The starting design was a helical minibinder of 85 residues, modelled with its second and third helices lying against a bacterial HigA family addiction module antidote protein. Nothing here was measured: the structures and the effects on binding were all computational predictions.

The target sequence was: MERRPVHPGSVFLEDVMKPLNLSVTDAARMLGVSRKTLSEFVNEKASLSPEMALRISKATNTSAESWLNMQLKLTIWNARQHEPDNVIPFPLAV

The binder began as: MSVEEAIKEFKRQTKEYLRKEELSNSELSLLALHFGLFFLDVFDVDYEEAKKVLEKIVEENPPDEREKKVEELIEEYKKLKEEEQ

Folding the sequences together gives this model.
């Protein structure tokens, strides 16, 4: 994937909260998390945790695994921007 | 979950929205969310691009043609995925 994958917090803000006219305060209460926790997530300051994915899944009737896959794509993409060059391959059989 | 099971569940989740004569902003957004998550998860399609494709299908097609358009798109991506493997 050559472009930066979307952050799941941005998707939650733009595609769930805003269309439903949900404030961070209300959405955090409905998800059962602190306002700070949700704010950091939707502002891309925190990655998606498995617990948050389960809460979002219940709230939106979507797959927790799909949200975590979105985070995985972004996490791997970020890591590849600084791909390590000091790794010695293990001597694998072929 | 197999690709075929994922496709069946996706169709179940989106069917009634695709058939609606009028979609509110929130309904279209939720439909686009399901579409984006599904195509990213199953076909590794960029989330934002998949969302745009869904919005175009809804805009350009009457309710009774949308499911067929979505089915055609899924079959196209299944074919592409098989060719890449």
């Amino acid at each position: 994937m050559e472009r930066r994958p979307v952050h799941p917090g941005s998707v939650f803000l733009e595609d769930v909260m805003k269309p439903l006219n949900l404030s961070v305060t209300d959405a955090a209460r409905m998800l059962g998390v602190s306002r700070k926790t949700l704010s950091e997530f939707v502002n891309e300051k925190a990655s998606l945790s498995p617990e948050m994915a389960l809460r979002i899944s219940k709230a939106t009737n979507t797959s927790a695994e799909s949200w975590l896959n979105m985070q995985l794509k972004l996490t791997i993409w970020n890591a590849r921007q600084h791909e390590p060059d000091n790794v010695i391959p293990f001597p694998l059989a072929v | 979950m197999s690709v075929e099971e994922a496709i069946k569940e996706f169709k179940r989740q989106t069917k009634e929205y695709l058939r609606k004569e009028e979609l509110s902003n929130s309904e279209l957004s939720l439909l686009a969310l399901h579409f984006g998550l599904f195509f990213l998860d199953v076909f590794d399609v960029d989330y934002e691009e998949a969302k745009k494709v869904l919005e175009k299908i809804v805009e350009e097609n009457p309710p009774d043609e949308r499911e067929k358009k979505v089915e055609e798109l899924i079959e196209e991506y299944k074919k592409l995925k098989e060719e890449e493997q």

Along the binder's helix 2, Ser29 rested on the target's Pro19, Leu33 on Trp67, Leu37 on Thr62, Ser66 and Trp67, Leu40 on Met70, and Asp41 on Ser66. In the following loop, Asp44 and Asp46 formed salt bridges with the target's Lys73 and Arg3. Helix 3 brought Tyr47 and Lys51 to the target's Asp15, and helix 1 brought Gln13 to its Asn61. Each new design was made from the best so far, called the parent, and compared with it.

The binder bearing Y47V/K51W, both in helix 3, was predicted to fall far short of the parent. Tyr47 had covered the target's Val6, Val11 and Met70 and hydrogen-bonded to Asp15, while Lys51 had formed a salt bridge with that same aspartate. The variant could not be placed reliably on the target. A short valine and an uncharged tryptophan probably left Asp15 without either partner, though this design could not divide the blame.

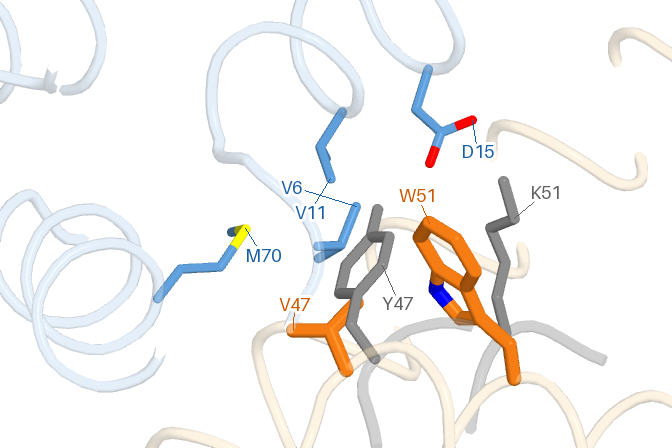
Y47V/K51W beside the target's Val6, Val11, Asp15 and Met70, with old side chains in gray, new ones in orange and target residues in blue. Each close-up shows one of several predicted models, with close polar atoms joined by dashes; the text follows the consensus of the predictions, so the two can differ.

Variant L33K, assessed against the target, showed a large loss in predicted affinity. In helix 2, Leu33 had leaned on the target's Trp67. The lysine lay against Asp15 and Val16 instead, and the binder's Ser26 and Leu30 picked up contacts with the target's Pro19. Those additions apparently could not make up for taking a hydrophobic side chain off the tryptophan.

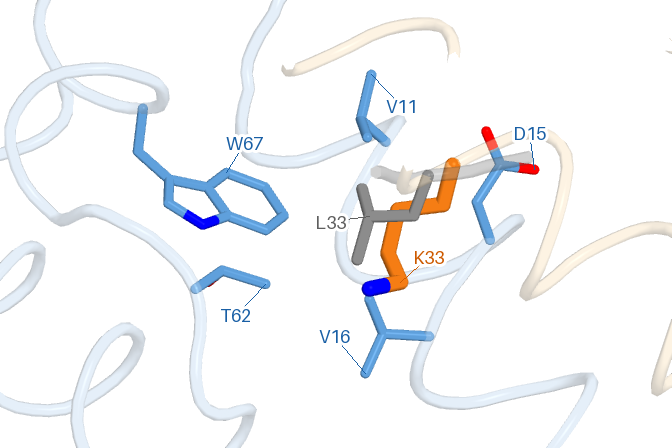
L33K with the target's Asp15, Val16 and Trp67.

With D46S, the computed affinity stayed about where it was. This loop position gave up its salt bridge to the target's Arg3, and the serine found no lasting partner. The bridge was probably worth little, as is common for charge pairs exposed to water. The parent was retained.

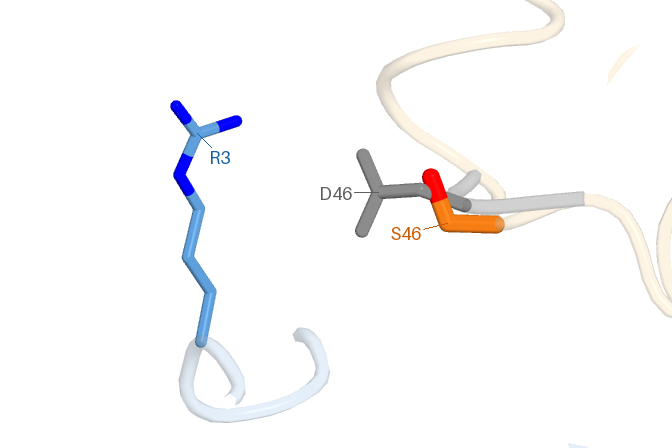
D46S near the target's Arg3.

When D41R was placed on the binder, predicted affinity roughly matched the parent's. Like the aspartate, the arginine in helix 2 sat against the target's Ser66, and it added a hydrogen bond to Ser63. This neutral, polar patch seemed to accept either charge, and the substitution was not kept.

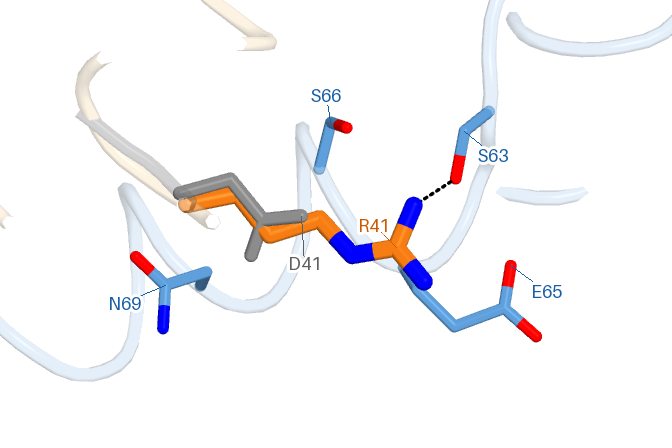
D41R among the target's Ser63, Glu65, Ser66 and Asn69.

Swapping in H34L/L37W on helix 2 gave what was expected to be a weaker binder. His34 had only grazed the target's Thr60, Asn61 and Thr62, and leucine there held no persistent contact. Trp37 kept the contacts of Leu37 with the target's Thr62, Ser66 and Trp67, and reached Met70 too. The contacts offered no clear reason for the decline; the bulky ring, the loss of a polar histidine, or both may have been responsible.

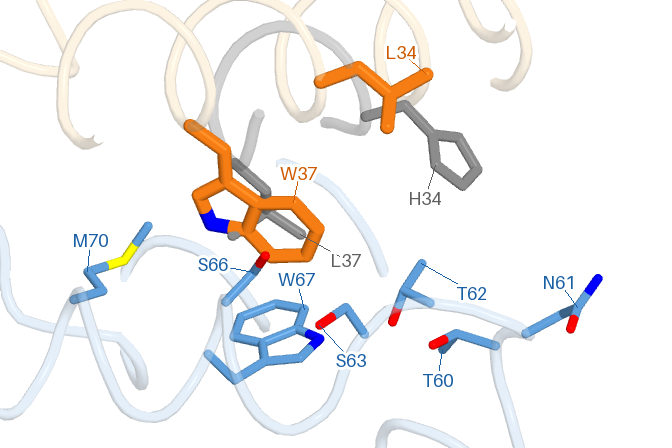
H34L/L37W with the target's Thr60 to Ser63, Ser66, Trp67 and Met70.

The design carrying H34T/L37V underperformed the parent by a wide margin in the predictions. No dependable binding arrangement emerged. Valine has less reach than leucine toward the target's Trp67, and both new residues branch close to the backbone, which helices tend to disfavor. Either effect could have contributed.

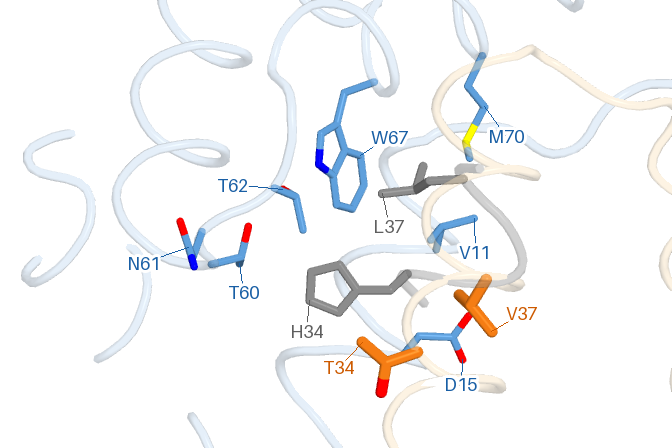
H34T/L37V laid onto the parent's pose, near the target's Asn61, Thr62 and Trp67.

For variant L33F/L37A, the calculation returned a steep loss in affinity. Both leucines of helix 2 had touched the target's Trp67, and without them the binder's position became uncertain. A larger ring at 33 apparently could not compensate for trimming its neighbor one turn away to a methyl group, and may have fitted poorly itself.

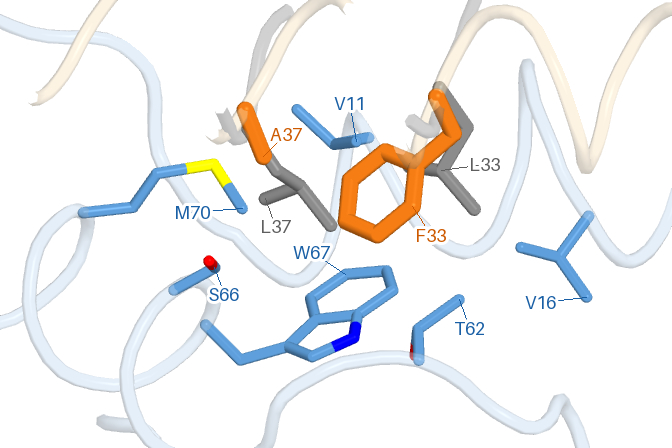
L33F/L37A with the target's Thr62, Ser66, Trp67 and Met70.

With Q13L, the binder's predicted affinity for the target rose. In helix 1, Gln13 had hydrogen-bonded to the backbone of the target's Asn61, whereas leucine merely brushed that residue. The contacts did not explain the gain, although a leucine may have stabilized the helix or been easier to withdraw from water. This design became the parent.

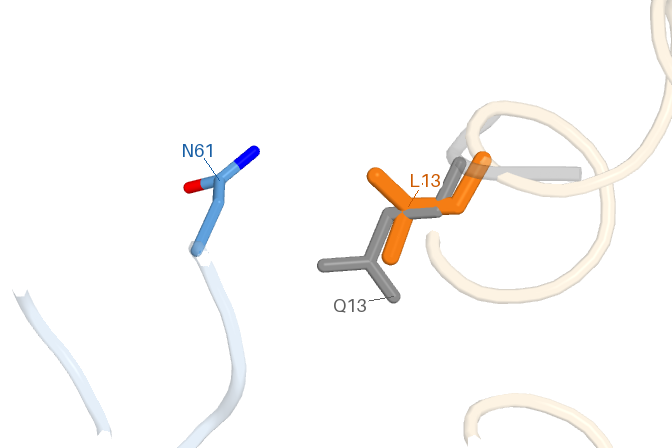
Q13L next to the target's Asn61.

With Y47M on that binder, modelled affinity decreased sharply relative to the new parent. Methionine still met the target's Val11 and Met70, but the contact with Val6 and the hydrogen bond to Asp15 were gone. A flexible hydrophobic chain seemed a poor stand-in for a flat ring with a polar tip.

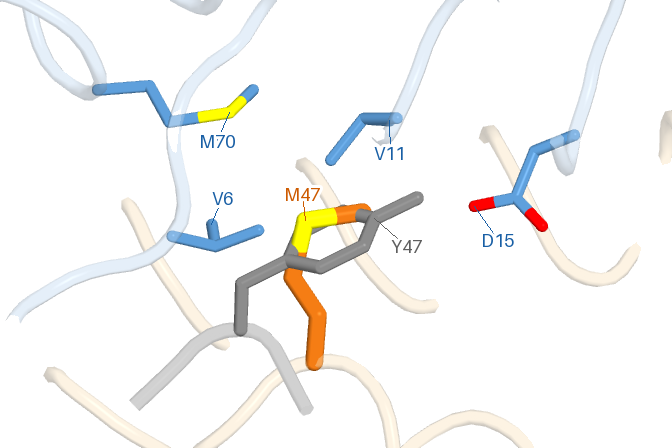
Y47M with the target's Val6, Val11, Asp15 and Met70.

Putting in Y47F left the binder weaker, according to the prediction. Phenylalanine preserved the packing against the target's Val6, Val11 and Met70 and lacked only the hydroxyl that had bonded to Asp15. That made a fairly clean case for the hydrogen bond, while the milder loss than with methionine suggested that the ring had value of its own.

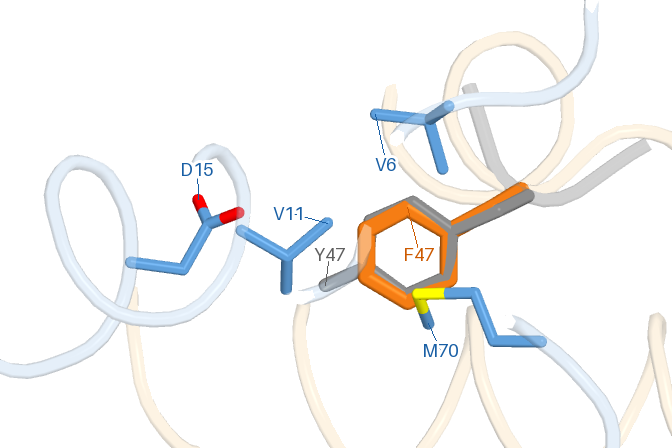
Y47F beside the target's Val6, Val11, Asp15 and Met70.

The binder bearing L37A/L40K was computed to perform far below the parent. In the parent's helix 2, Leu37 lay on the target's Thr62 and Ser66, and Leu40 on Met70 and Lys73. The variant yielded no trustworthy model of the complex. Plausibly it suffered from shedding hydrophobic surface and from bringing a positive charge near the target's lysine, but neither substitution was tried alone.

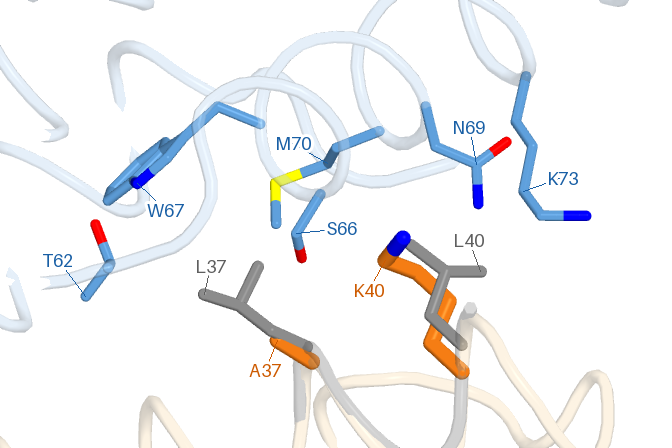
L37A/L40K with the target's Thr62, Ser66, Met70 and Lys73.

Variant Y47L, modelled against the target, came out with a large loss in affinity. Of the tyrosine's target partners, leucine kept only Val11. New contacts appeared along helix 2, from Ser29 and Leu33 to the target's Asp15 and from His34 to its Asn61 backbone, but did not rescue the design. Once again, hydrophobicity alone appeared insufficient at position 47.

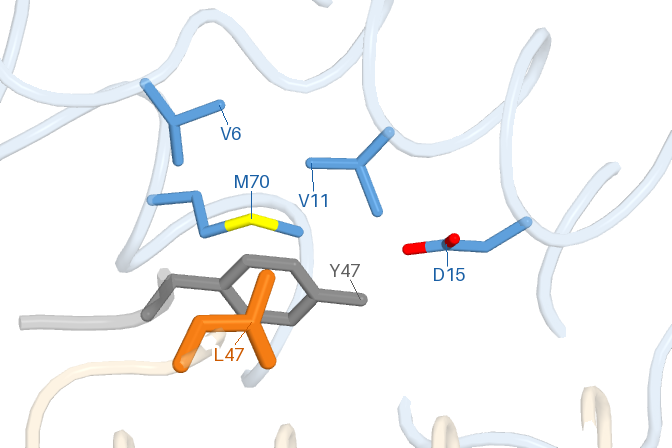
Y47L near the target's Val6, Val11, Asp15 and Met70.

With D41R/Y47E, expected affinity fell a long way. In this parent, Asp41 hydrogen-bonded to the target's Ser66 and Asn69; the variant's placement was too uncertain to read contacts from. Since D41R alone had been neutral in the earlier parent, suspicion fell mainly on Glu47, which would replace the ring with a negative charge beside a hydrophobic patch and the target's Asp15.

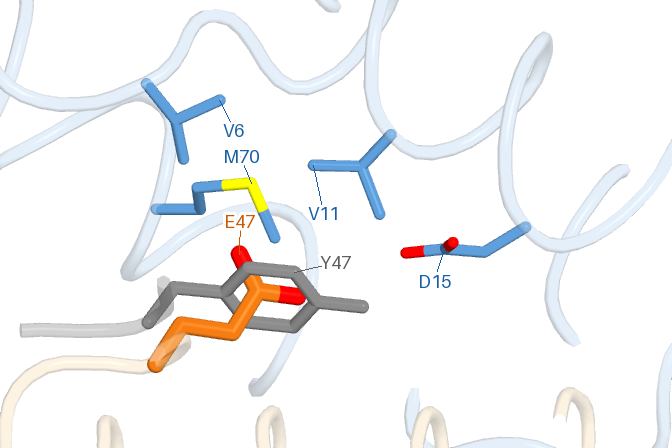
The Y47E substitution with the target's Val6, Val11, Asp15 and Met70.

When S26A/L40Y was introduced into helix 2, predicted affinity increased over the parent's. Tyr40 kept the leucine's packing against the target's Met70 and Lys73 and added a backbone hydrogen bond with Lys73. Ser26 had rested on the target's Pro19, whereas alanine lightly touched Pro19 and Leu20. The binder's Ser29 also gained a hydrogen bond to the target's Asp15 backbone. A broad ring may have suited the long methionine and lysine side chains, and alanine favors helices, but the credit could not be split. Both substitutions joined Q13L in the parent.

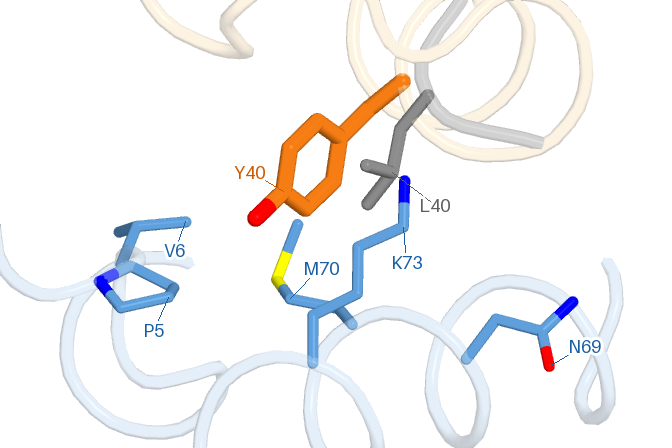
The L40Y substitution with the target's Pro5, Val6, Asn69, Met70 and Lys73.

Swapping in K51S produced a much weaker binder in the calculation. Lys51 in helix 3 had both packed against the target's Asp15 and paired with its charge, and serine did neither. The hydrogen bond from the binder's Ser29 vanished as well. Even the disappearance of a like-charge approach between the binder's Glu48 and Asp15 did not offset this. Unlike the bridge from Asp46, this one appeared central.

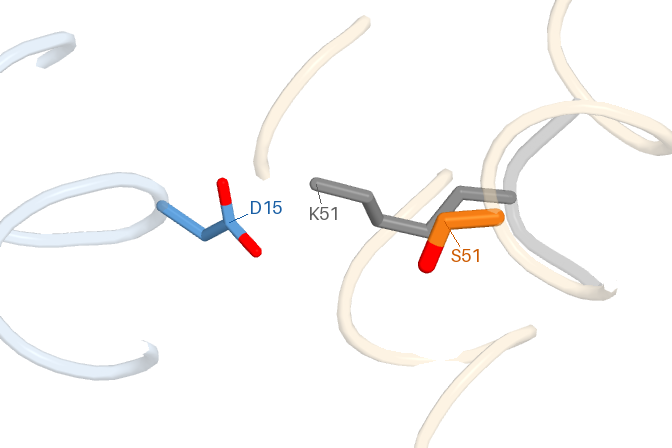
K51S beside the target's Asp15.

The design with S29I/K51G was predicted to trail the parent badly. Ile29 contacted the target's Pro19 and Leu20 but had no hydroxyl for the Asp15 backbone, and Gly51 offered no salt bridge. The binder's Leu30 and Leu33 found new contacts, while Leu37 lost the target's Ser66 and Tyr47 lost Val6 and its bond to Asp15, suggesting a shifted interface. Given K51S, removing the lysine may have been enough, so the isoleucine's own effect remained unknown.

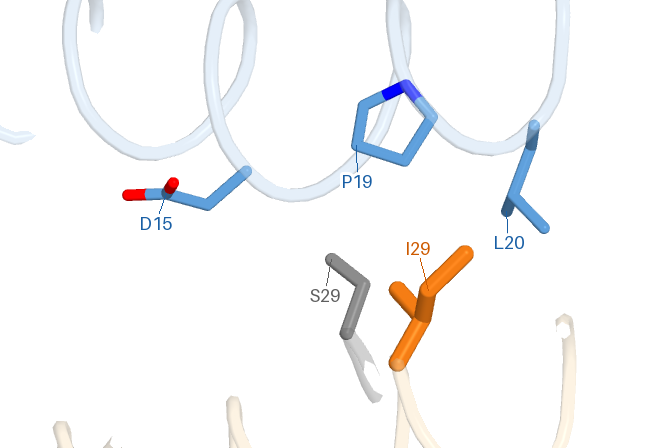
The S29I substitution with the target's Asp15, Pro19 and Leu20.

Variant H34N, evaluated against the target, gave a gain in computed affinity. Where the histidine in helix 2 had skimmed the target's loop, asparagine hydrogen-bonded to the Asn61 backbone and settled against Thr62. The binder's Leu13 now packed against those same residues, and Ala26 against the target's Leu20, although Tyr47 lost contact with the target's Val6. A compact amide seemed to let the binder sit closer to this loop. The substitution was carried forward.

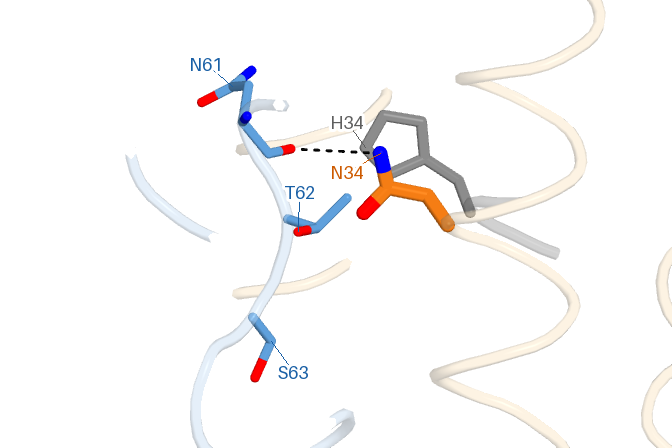
H34N with the target's Asn61, Thr62 and Ser63.

With Y77F, predicted affinity remained essentially unchanged. Neither tyrosine nor phenylalanine at this site in helix 4 made sustained contact with the target, so the hydroxyl presumably had little bearing on binding. The parent kept its tyrosine.

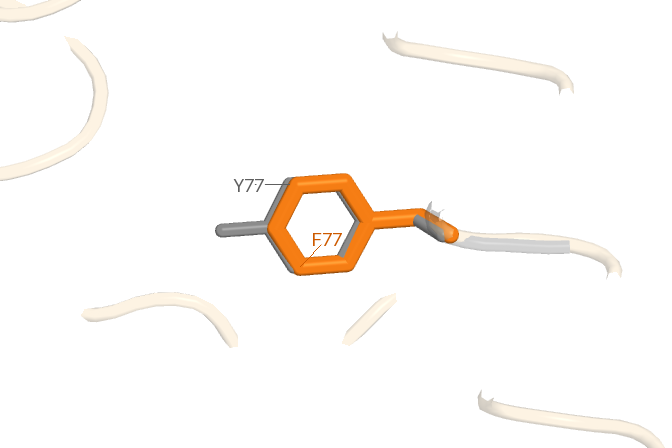
Y77F on the binder, with no target residue close enough to be drawn.

The best design overall therefore carried Q13L/S26A/H34N/L40Y. It was predicted to bind far better than the starting design, and its interface was modelled with confidence.

Its sequence was: MSVEEAIKEFKRLTKEYLRKEELSNAELSLLALNFGLFFYDVFDVDYEEAKKVLEKIVEENPPDEREKKVEELIEEYKKLKEEEQ

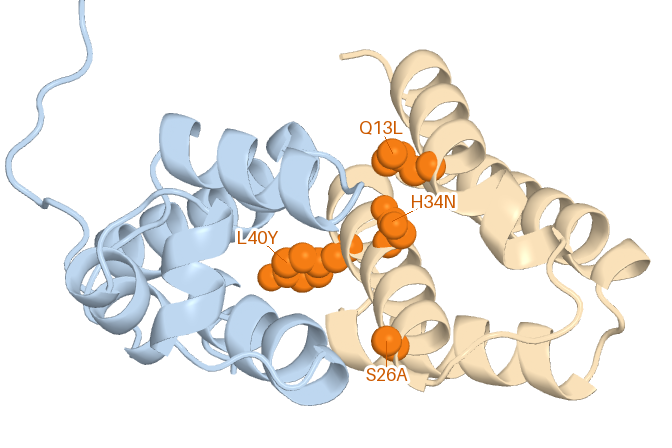
The whole final complex, with the target in pale blue, the binder in pale orange and the side chains that differ from the start as orange spheres.

What the predictions favored against this target was, first, a binder that engaged its Asp15 from several sides. That meant a long, positive lysine at binder position 51 and a tyrosine at 47, whose hydroxyl met the aspartate while its ring covered the target's Val11 and Met70. They also favored a hydrophobic stripe along helix 2, with leucines at 33 and 37 over the target's Thr62 and Trp67, and a tyrosine at 40 against Met70 and Lys73, which was tested only together with alanine at 26. Beside the target's Asn61 loop, they preferred a small hydrogen-bonding amide at binder position 34 and a leucine at 13.

Binder positions 41, 46 and 77 tolerated the single substitutions tried. The changes to avoid, by these predictions, were replacing Tyr47, even with phenylalanine, removing Lys51, putting charge into the hydrophobic stripe, and probably resizing Leu37, which fared poorly in every pairing tried.